# A helical minibinder against a Burkholderia bacteriophage protein

An isoleucine on a loop of the target, a bacteriophage protein from Burkholderia, offers a binder both a greasy side chain to cover and a backbone to hydrogen-bond with. Beside it run strands bearing threonines, a tyrosine and a histidine.

Target sequence: MPTIRYFFELDSSQQLQARALVGDLLPEWHCYLVSGRGEVAQALPLHPIVETGSIKMSTAARAVLASLDRREMEFVIRHAIGDWSELPSTEHLANQLAIAEGGIVTSRFSLDPATWVYVTTQADRCQTHVSVGRVIPANQFPPVARLRPVTSGSART

Starting minibinder, 92 residues: MSAKEKLKKVEKLLEELEILIQEGQKKQRELRRSGKGPEEYDRIMKAVFDAYIEANHIKHEKIPEAKETGDIKLLNEIEKKLKDNIEILKKL

Backbone model:
Amino acid sequence: MPTIRYFFELDSSQQLQARALVGDLLPEWHCYLVSGRGEVAQALPLHPIVETGSIKMSTAARAVLASLDRREMEFVIRHAIGDWSELPSTEHLANQLAIAEGGIVTSRFSLDPATWVYVTTQADRCQTHVSVGRVIPANQFPPVARLRPVTSGSART
Amino acid sequence: MSAKEKLKKVEKLLEELEILIQEGQKKQRELRRSGKGPEEYDRIMKAVFDAYIEANHIKHEKIPEAKETGDIKLLNEIEKKLKDNIEILKKL
Repeated sequence: MPTIRYFFELDSSQQLQARALVGDLLPEWHCYLVSGRGEVAQALPLHPIVETGSIKMSTAARAVLASLDRREMEFVIRHAIGDWSELPSTEHLANQLAIAEGGIVTSRFSLDPATWVYVTTQADRCQTHVSVGRVIPANQFPPVARLRPVTSGSART
Repeated sequence: MSAKEKLKKVEKLLEELEILIQEGQKKQRELRRSGKGPEEYDRIMKAVFDAYIEANHIKHEKIPEAKETGDIKLLNEIEKKLKDNIEILKKL
């Protein structure tokens, strides 16, 4: 079964295949159909829904991403196309309203179990800020839900 | 003032700043819709964004560090940053 991958999810050999497929275009701005044998069969352009402008990084984000050999554009691209797969539905709605009304758009992505990457685009879309954090955001646990302890046990019935 | 008491104060200031950020974004949208005062719109938009980034940094990095270490000097720095941003947004 073929799978769909971002450029930065491809291994080195697959990235070479991706570059050959897109020629003069930017490979990071495509996703790729990867066969069950691991060959890159097709490149499909990504369509941004948020213009990101100038990219700026906190000192901490620059250091953490460099230490893990990760690039900020991996997260900026996911943010720009509205990859909100790691956000709760209330934050999807907030971002949809921000896009419609010209407000701040924020995404977050897990970097490792203790570290999150935050990507925040200014209301006029002229600047995007990349930062890192280590705490579960309050919007992940509504105030009422935080009054009930969340245990490490298995699923509750 | 104890570290626990200072932390509670800092958390209340963060809540106040978050409310002011929401109010600033509302004013920003009203100015955008009206088309009046492009310099005022730009000033408010930039101030709100700077406060949003600082609030996010405090919430997700500095407060967790202060809780973990009990560092009263860090809590004092956070309090000052929050008060400065609150002051800026109140002038909008």

All structures and outcomes here are computed predictions, and none has been tested experimentally.

That isoleucine is target I104. Helix 1 of the binder follows the loop from E101 to I104, while helix 2 lies across the neighbouring strands. Each design is made from the best one so far, which we call the reference, and is compared with it.

## The I104 loop and the adjoining strands

The first design carries Y52I on helix 2, and predicted binding is much weaker. Binder Y52 rests against target I104 and T120, whereas the isoleucine variant cannot be placed reliably on the target. A short, branched side chain probably cannot span loop and strand as the ring does. The starting sequence remains the reference.

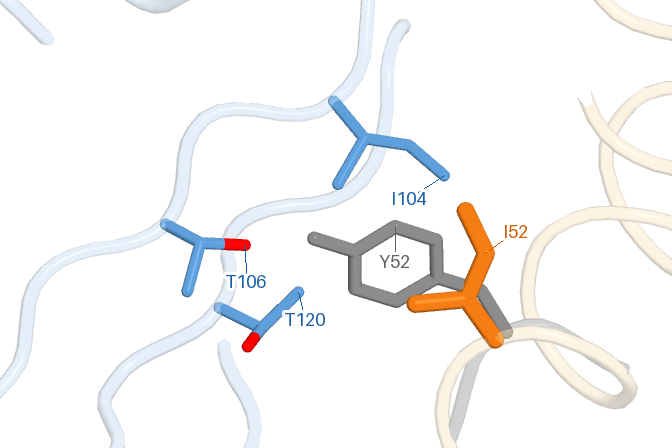
Y52I overlaid on the reference pose near target I104, T106 and T120, with the old side chain gray, the new one orange and target residues blue. Throughout, dashed lines are the polar contacts of just the one model drawn; the discussion ignores those that don't recur across predictions.

Q28N on helix 1 and H60L on helix 2 together are expected to reduce affinity sharply. Binder Q28 hydrogen-bonds to the backbone of target G102, and binder H60 leans on target Y118 while making a backbone-to-backbone hydrogen bond with R134. The variant has no well-defined binding mode. Asparagine may fall short of the loop, or leucine may suit the tyrosine poorly, but we cannot separate the two. Neither is kept.

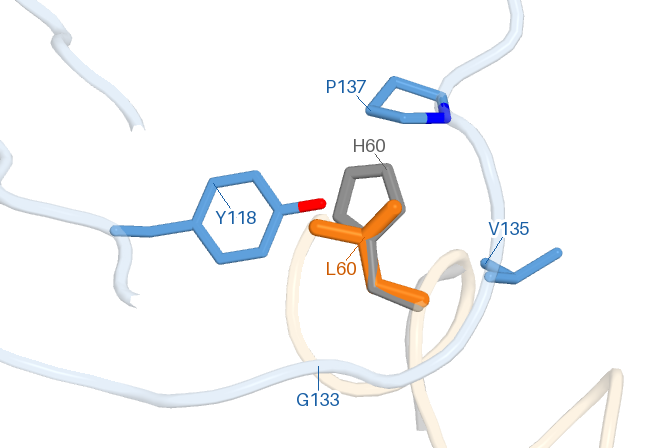
H60L overlaid on the reference pose, with target Y118, G133, V135 and P137.

With Q25L and R32N, both on helix 1, predicted affinity is far lower. In the reference, binder Q25 touches target I104 and hydrogen-bonds to its backbone, and binder R32 bonds to the backbone of E101. Leucine has no polar side-chain group and asparagine lacks arginine's reach, so either could explain why the variant finds no convincing fit. The pair is dropped.

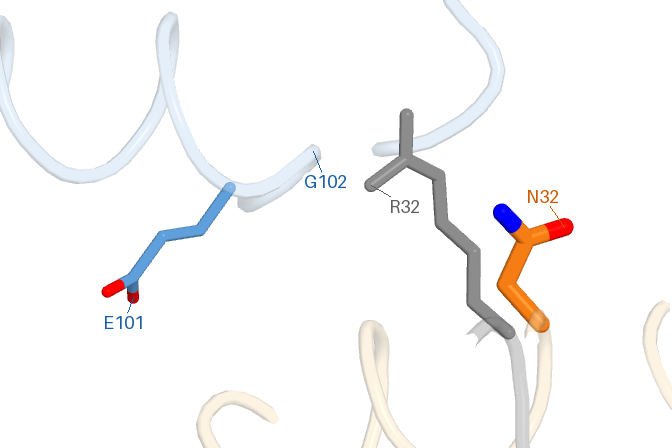
R32N overlaid on the reference pose, beside target E101 and G102.

The next design combines M45L and I53N on helix 2, and predicted binding is weaker. Binder L45 covers target Q122, A123 and D124, as the methionine does. Binder I53 lies against target T120 and H129, and its replacement keeps the H129 contact while hydrogen-bonding to T120. Elsewhere, binder F49 picks up target T121 and binder N56 picks up Y118, but binder Q25 loses its hold on I104. The new hydrogen bond may not repay the cost of burying a polar group, though M45L could also contribute. The reference stands.

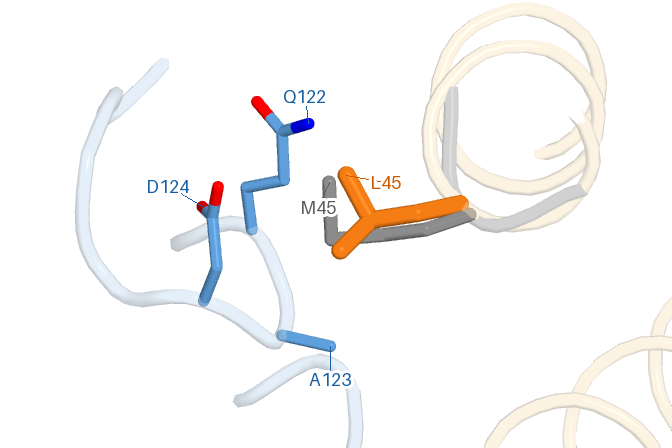
M45L beside target Q122, A123 and D124.

Introducing Q28H on helix 1 with N56H on helix 2 is expected to enhance affinity. Binder H28 gives up the glutamine's bond to target G102 and only grazes G102 and A123. Position 56 goes the other way: asparagine just brushes target Y118 and S131, while histidine settles against Y118, plausibly because a ring offers the tyrosine more surface. Binder P64 also gains contact with target I136. Both mutations enter the new reference.

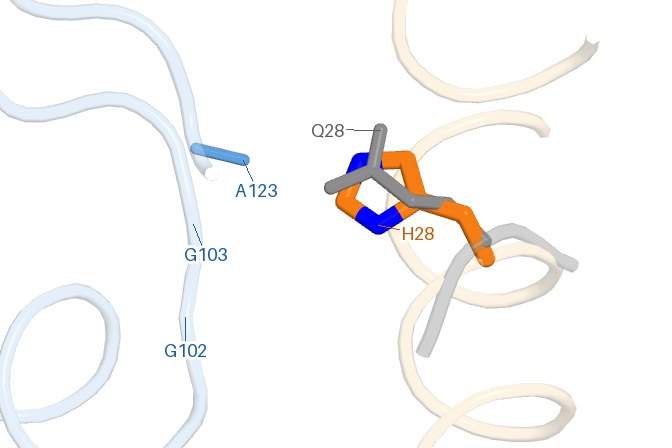
Q28H with target G102, G103 and A123.

## Between target G102 and D124

F49T, in the middle of helix 2, makes predicted binding much weaker. In the reference, binder F49 sits against target I104 and Q122, and with threonine there the binder's position becomes uncertain. The small side chain presumably leaves empty the space that the ring fills. Phenylalanine stays.

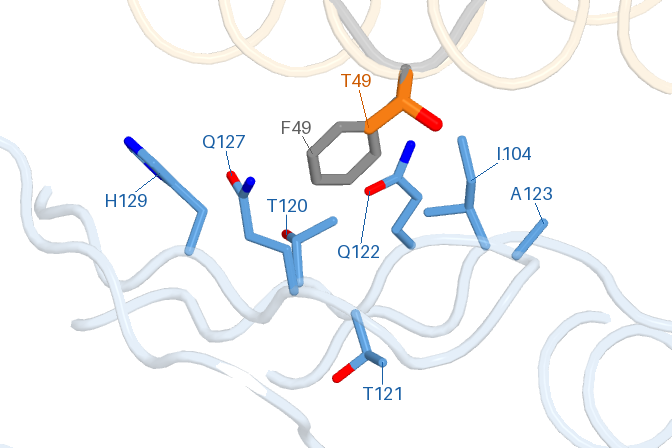
F49T overlaid on the reference pose, among target I104, T120, Q122 and H129.

With F49M, predicted affinity is also far lower. Methionine is sizeable and nonpolar, yet no dependable arrangement replaces the ring's contacts with target I104 and Q122. This suggests that the site needs a flat, rigid shape as well as hydrophobicity, and the mutation is discarded.

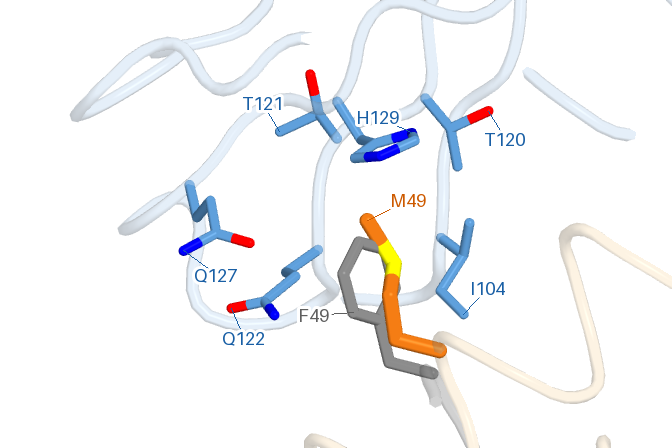
F49M among target I104, T120, Q122 and H129.

Reverting position 28 with H28Q leaves predicted affinity essentially unchanged. The glutamine recovers its hydrogen bond to the target G102 backbone, the binder shifts, and binder D42 no longer sits close to the like-charged target D124. These changes look helpful but bring no clear benefit, so the reference keeps H28. Because this design differs from the start only by N56H, it points to that mutation as the source of the earlier gain.

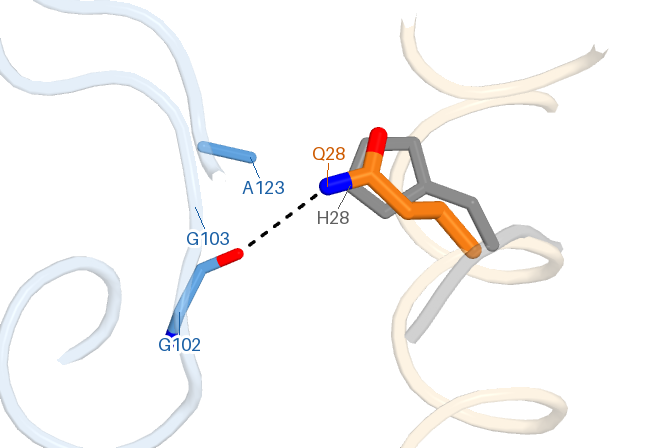
H28Q with target G102, G103 and A123.

Pairing Y41F with F49L on helix 2 is expected to reduce affinity greatly. Binder Y41 only skims target A123, whereas F49 lies on I104 and Q122, and the variant cannot be docked with any certainty. Given the other substitutions at 49, losing that ring is the likelier cause, although this design does not isolate it. Neither mutation goes forward.

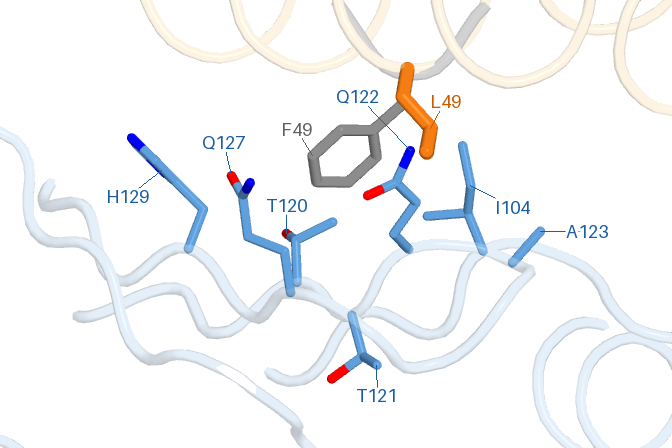
F49L overlaid on the reference pose, near target I104, T120, Q122 and A123.

For F49E, predicted binding is far weaker, and the reference is unchanged. The ring against target I104 and Q122 gives way to a carboxylate, and no reliable complex emerges. Burying a charge may add a penalty, but the neutral replacements also fare badly, so the missing ring is the simplest common explanation.

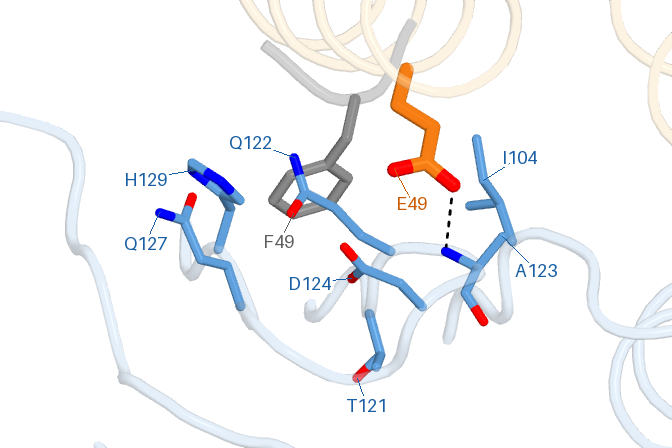
F49E among target I104, Q122, D124 and H129.

Q25A on helix 1 and V48I on helix 2 give much lower predicted affinity. Both positions face target I104: binder Q25 contacts it and bonds to its backbone, while V48 hardly reaches it. The variant's placement is unresolved. Alanine, like leucine earlier, cannot make the side-chain hydrogen bond, though crowding by the larger I48 is also possible. Both are set aside.

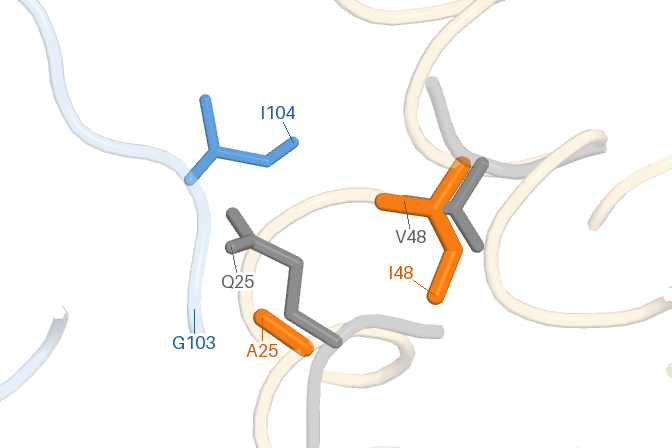
Q25A and V48I beside target G103 and I104.

## Helix 2 along the target's strands

A design with M45Y and H56W is expected to reduce affinity substantially. In the reference, binder M45 touches target D124 and binder H56 rests on Y118, but the variant yields no trustworthy geometry to compare. Either bulky ring might be too large for its place, and neither is adopted.

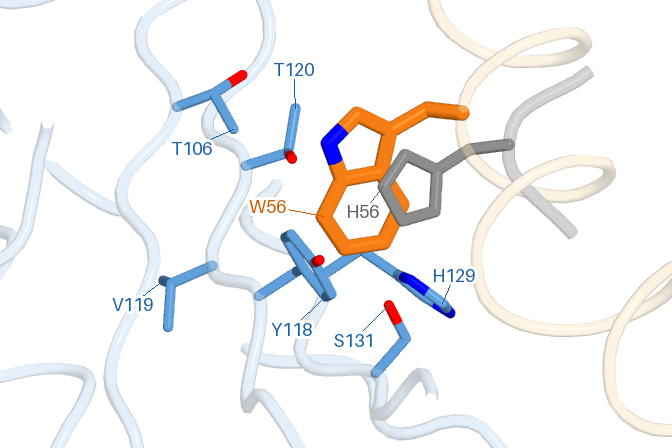
H56W near target T106, Y118, T120, H129 and S131.

With I53M alone, predicted affinity is higher. Methionine meets the same target residues as isoleucine, T120 and H129, and the binder shifts on the target. The contacts at this position therefore do not explain the gain. Perhaps a flexible, unbranched side chain lets the helix seat better while keeping the patch nonpolar, as the earlier asparagine does not. This design becomes the reference.

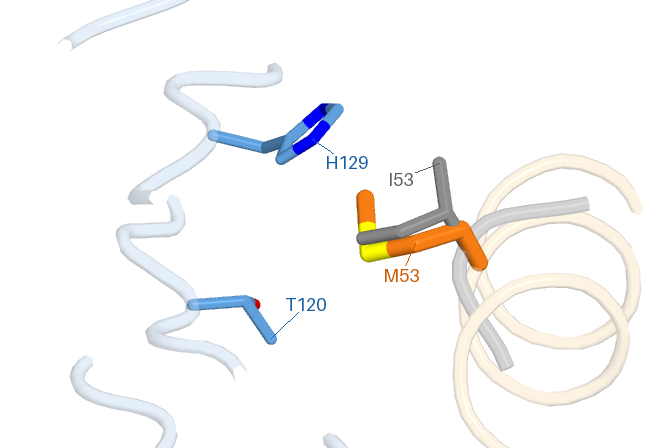
I53M against target T120 and H129.

Combining R33S on helix 1 with F49E makes predicted binding much weaker. Binder R33 has no lasting contact with the target, while F49 now nestles among target I104, T120, Q122 and H129. The variant has no clear bound position and is dropped. F49E probably accounts for this, since it has the same effect alone in the previous reference.

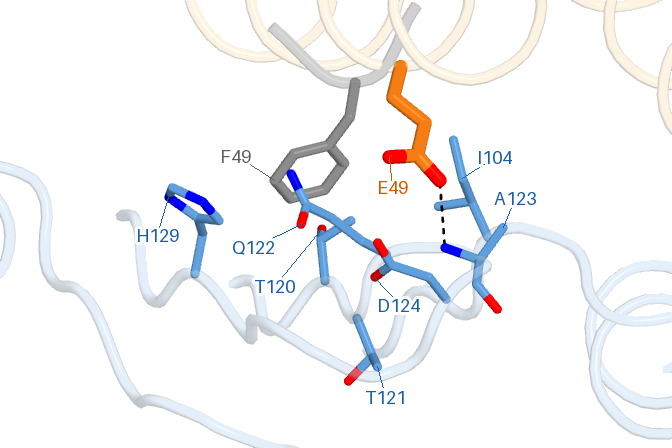
F49E among target I104, T120, Q122 and H129.

When Y41F is paired with H60V, predicted affinity is far lower. Binder Y41 lightly touches target A123 and D124, and phenylalanine makes no persistent contact. Binder H60 both rests on target Y118 and hydrogen-bonds to it. Valine keeps the packing and the backbone bond to R134, and adds contact with G133, but loses the bond to Y118. As the binder shifts, its H56 bonds to target S131 and its M45 leaves Q122. Losing the polar ring at 60 would fit both this result and the H60L design, though neither tests it alone. The reference is retained.

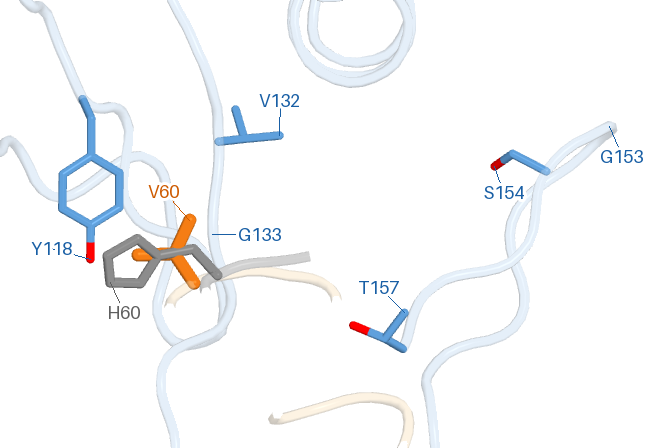
H60V with target Y118, V132 and G133.

## The whole interface

The best design overall is the I53M design, which also carries Q28H and N56H. Its predicted binding is much stronger than that of the start, and its interface is modelled with confidence.

Final sequence: MSAKEKLKKVEKLLEELEILIQEGQKKHRELRRSGKGPEEYDRIMKAVFDAYMEAHHIKHEKIPEAKETGDIKLLNEIEKKLKDNIEILKKL

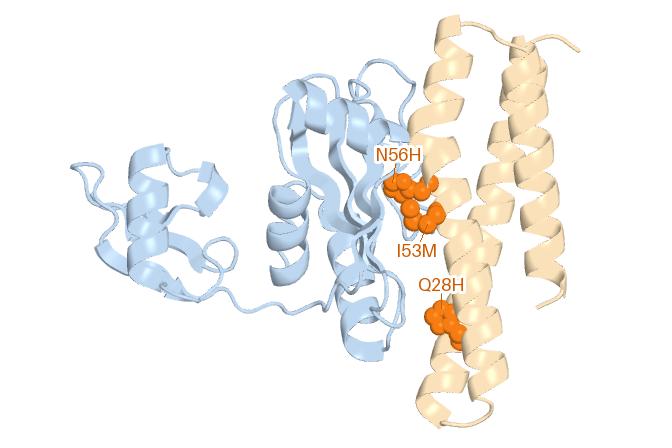
The final complex, with the target pale blue, the binder pale orange and the side chains changed by Q28H, I53M and N56H as orange spheres.

The predictions favor an aromatic centre, with binder F49 and Y52 covering target I104 and T120, and Y52 also hydrogen-bonding to T106. Next to them, methionine is preferred to isoleucine at binder position 53, over target T120 and H129. Target Y118 is best served by histidine at binder position 56 and probably at 60, whose backbone pairs with target R134. On helix 1, a glutamine at 25 appears to suit the I104 backbone, although that evidence comes from paired mutations, while position 28 accepts either glutamine or histidine.

The predictions argue most clearly against non-aromatic replacements at binder positions 49 and 52. More tentatively, they disfavor removing the hydrogen-bonding side chains at 25 and 60, placing a small polar residue at 53, or putting large rings at 45 and 56 together.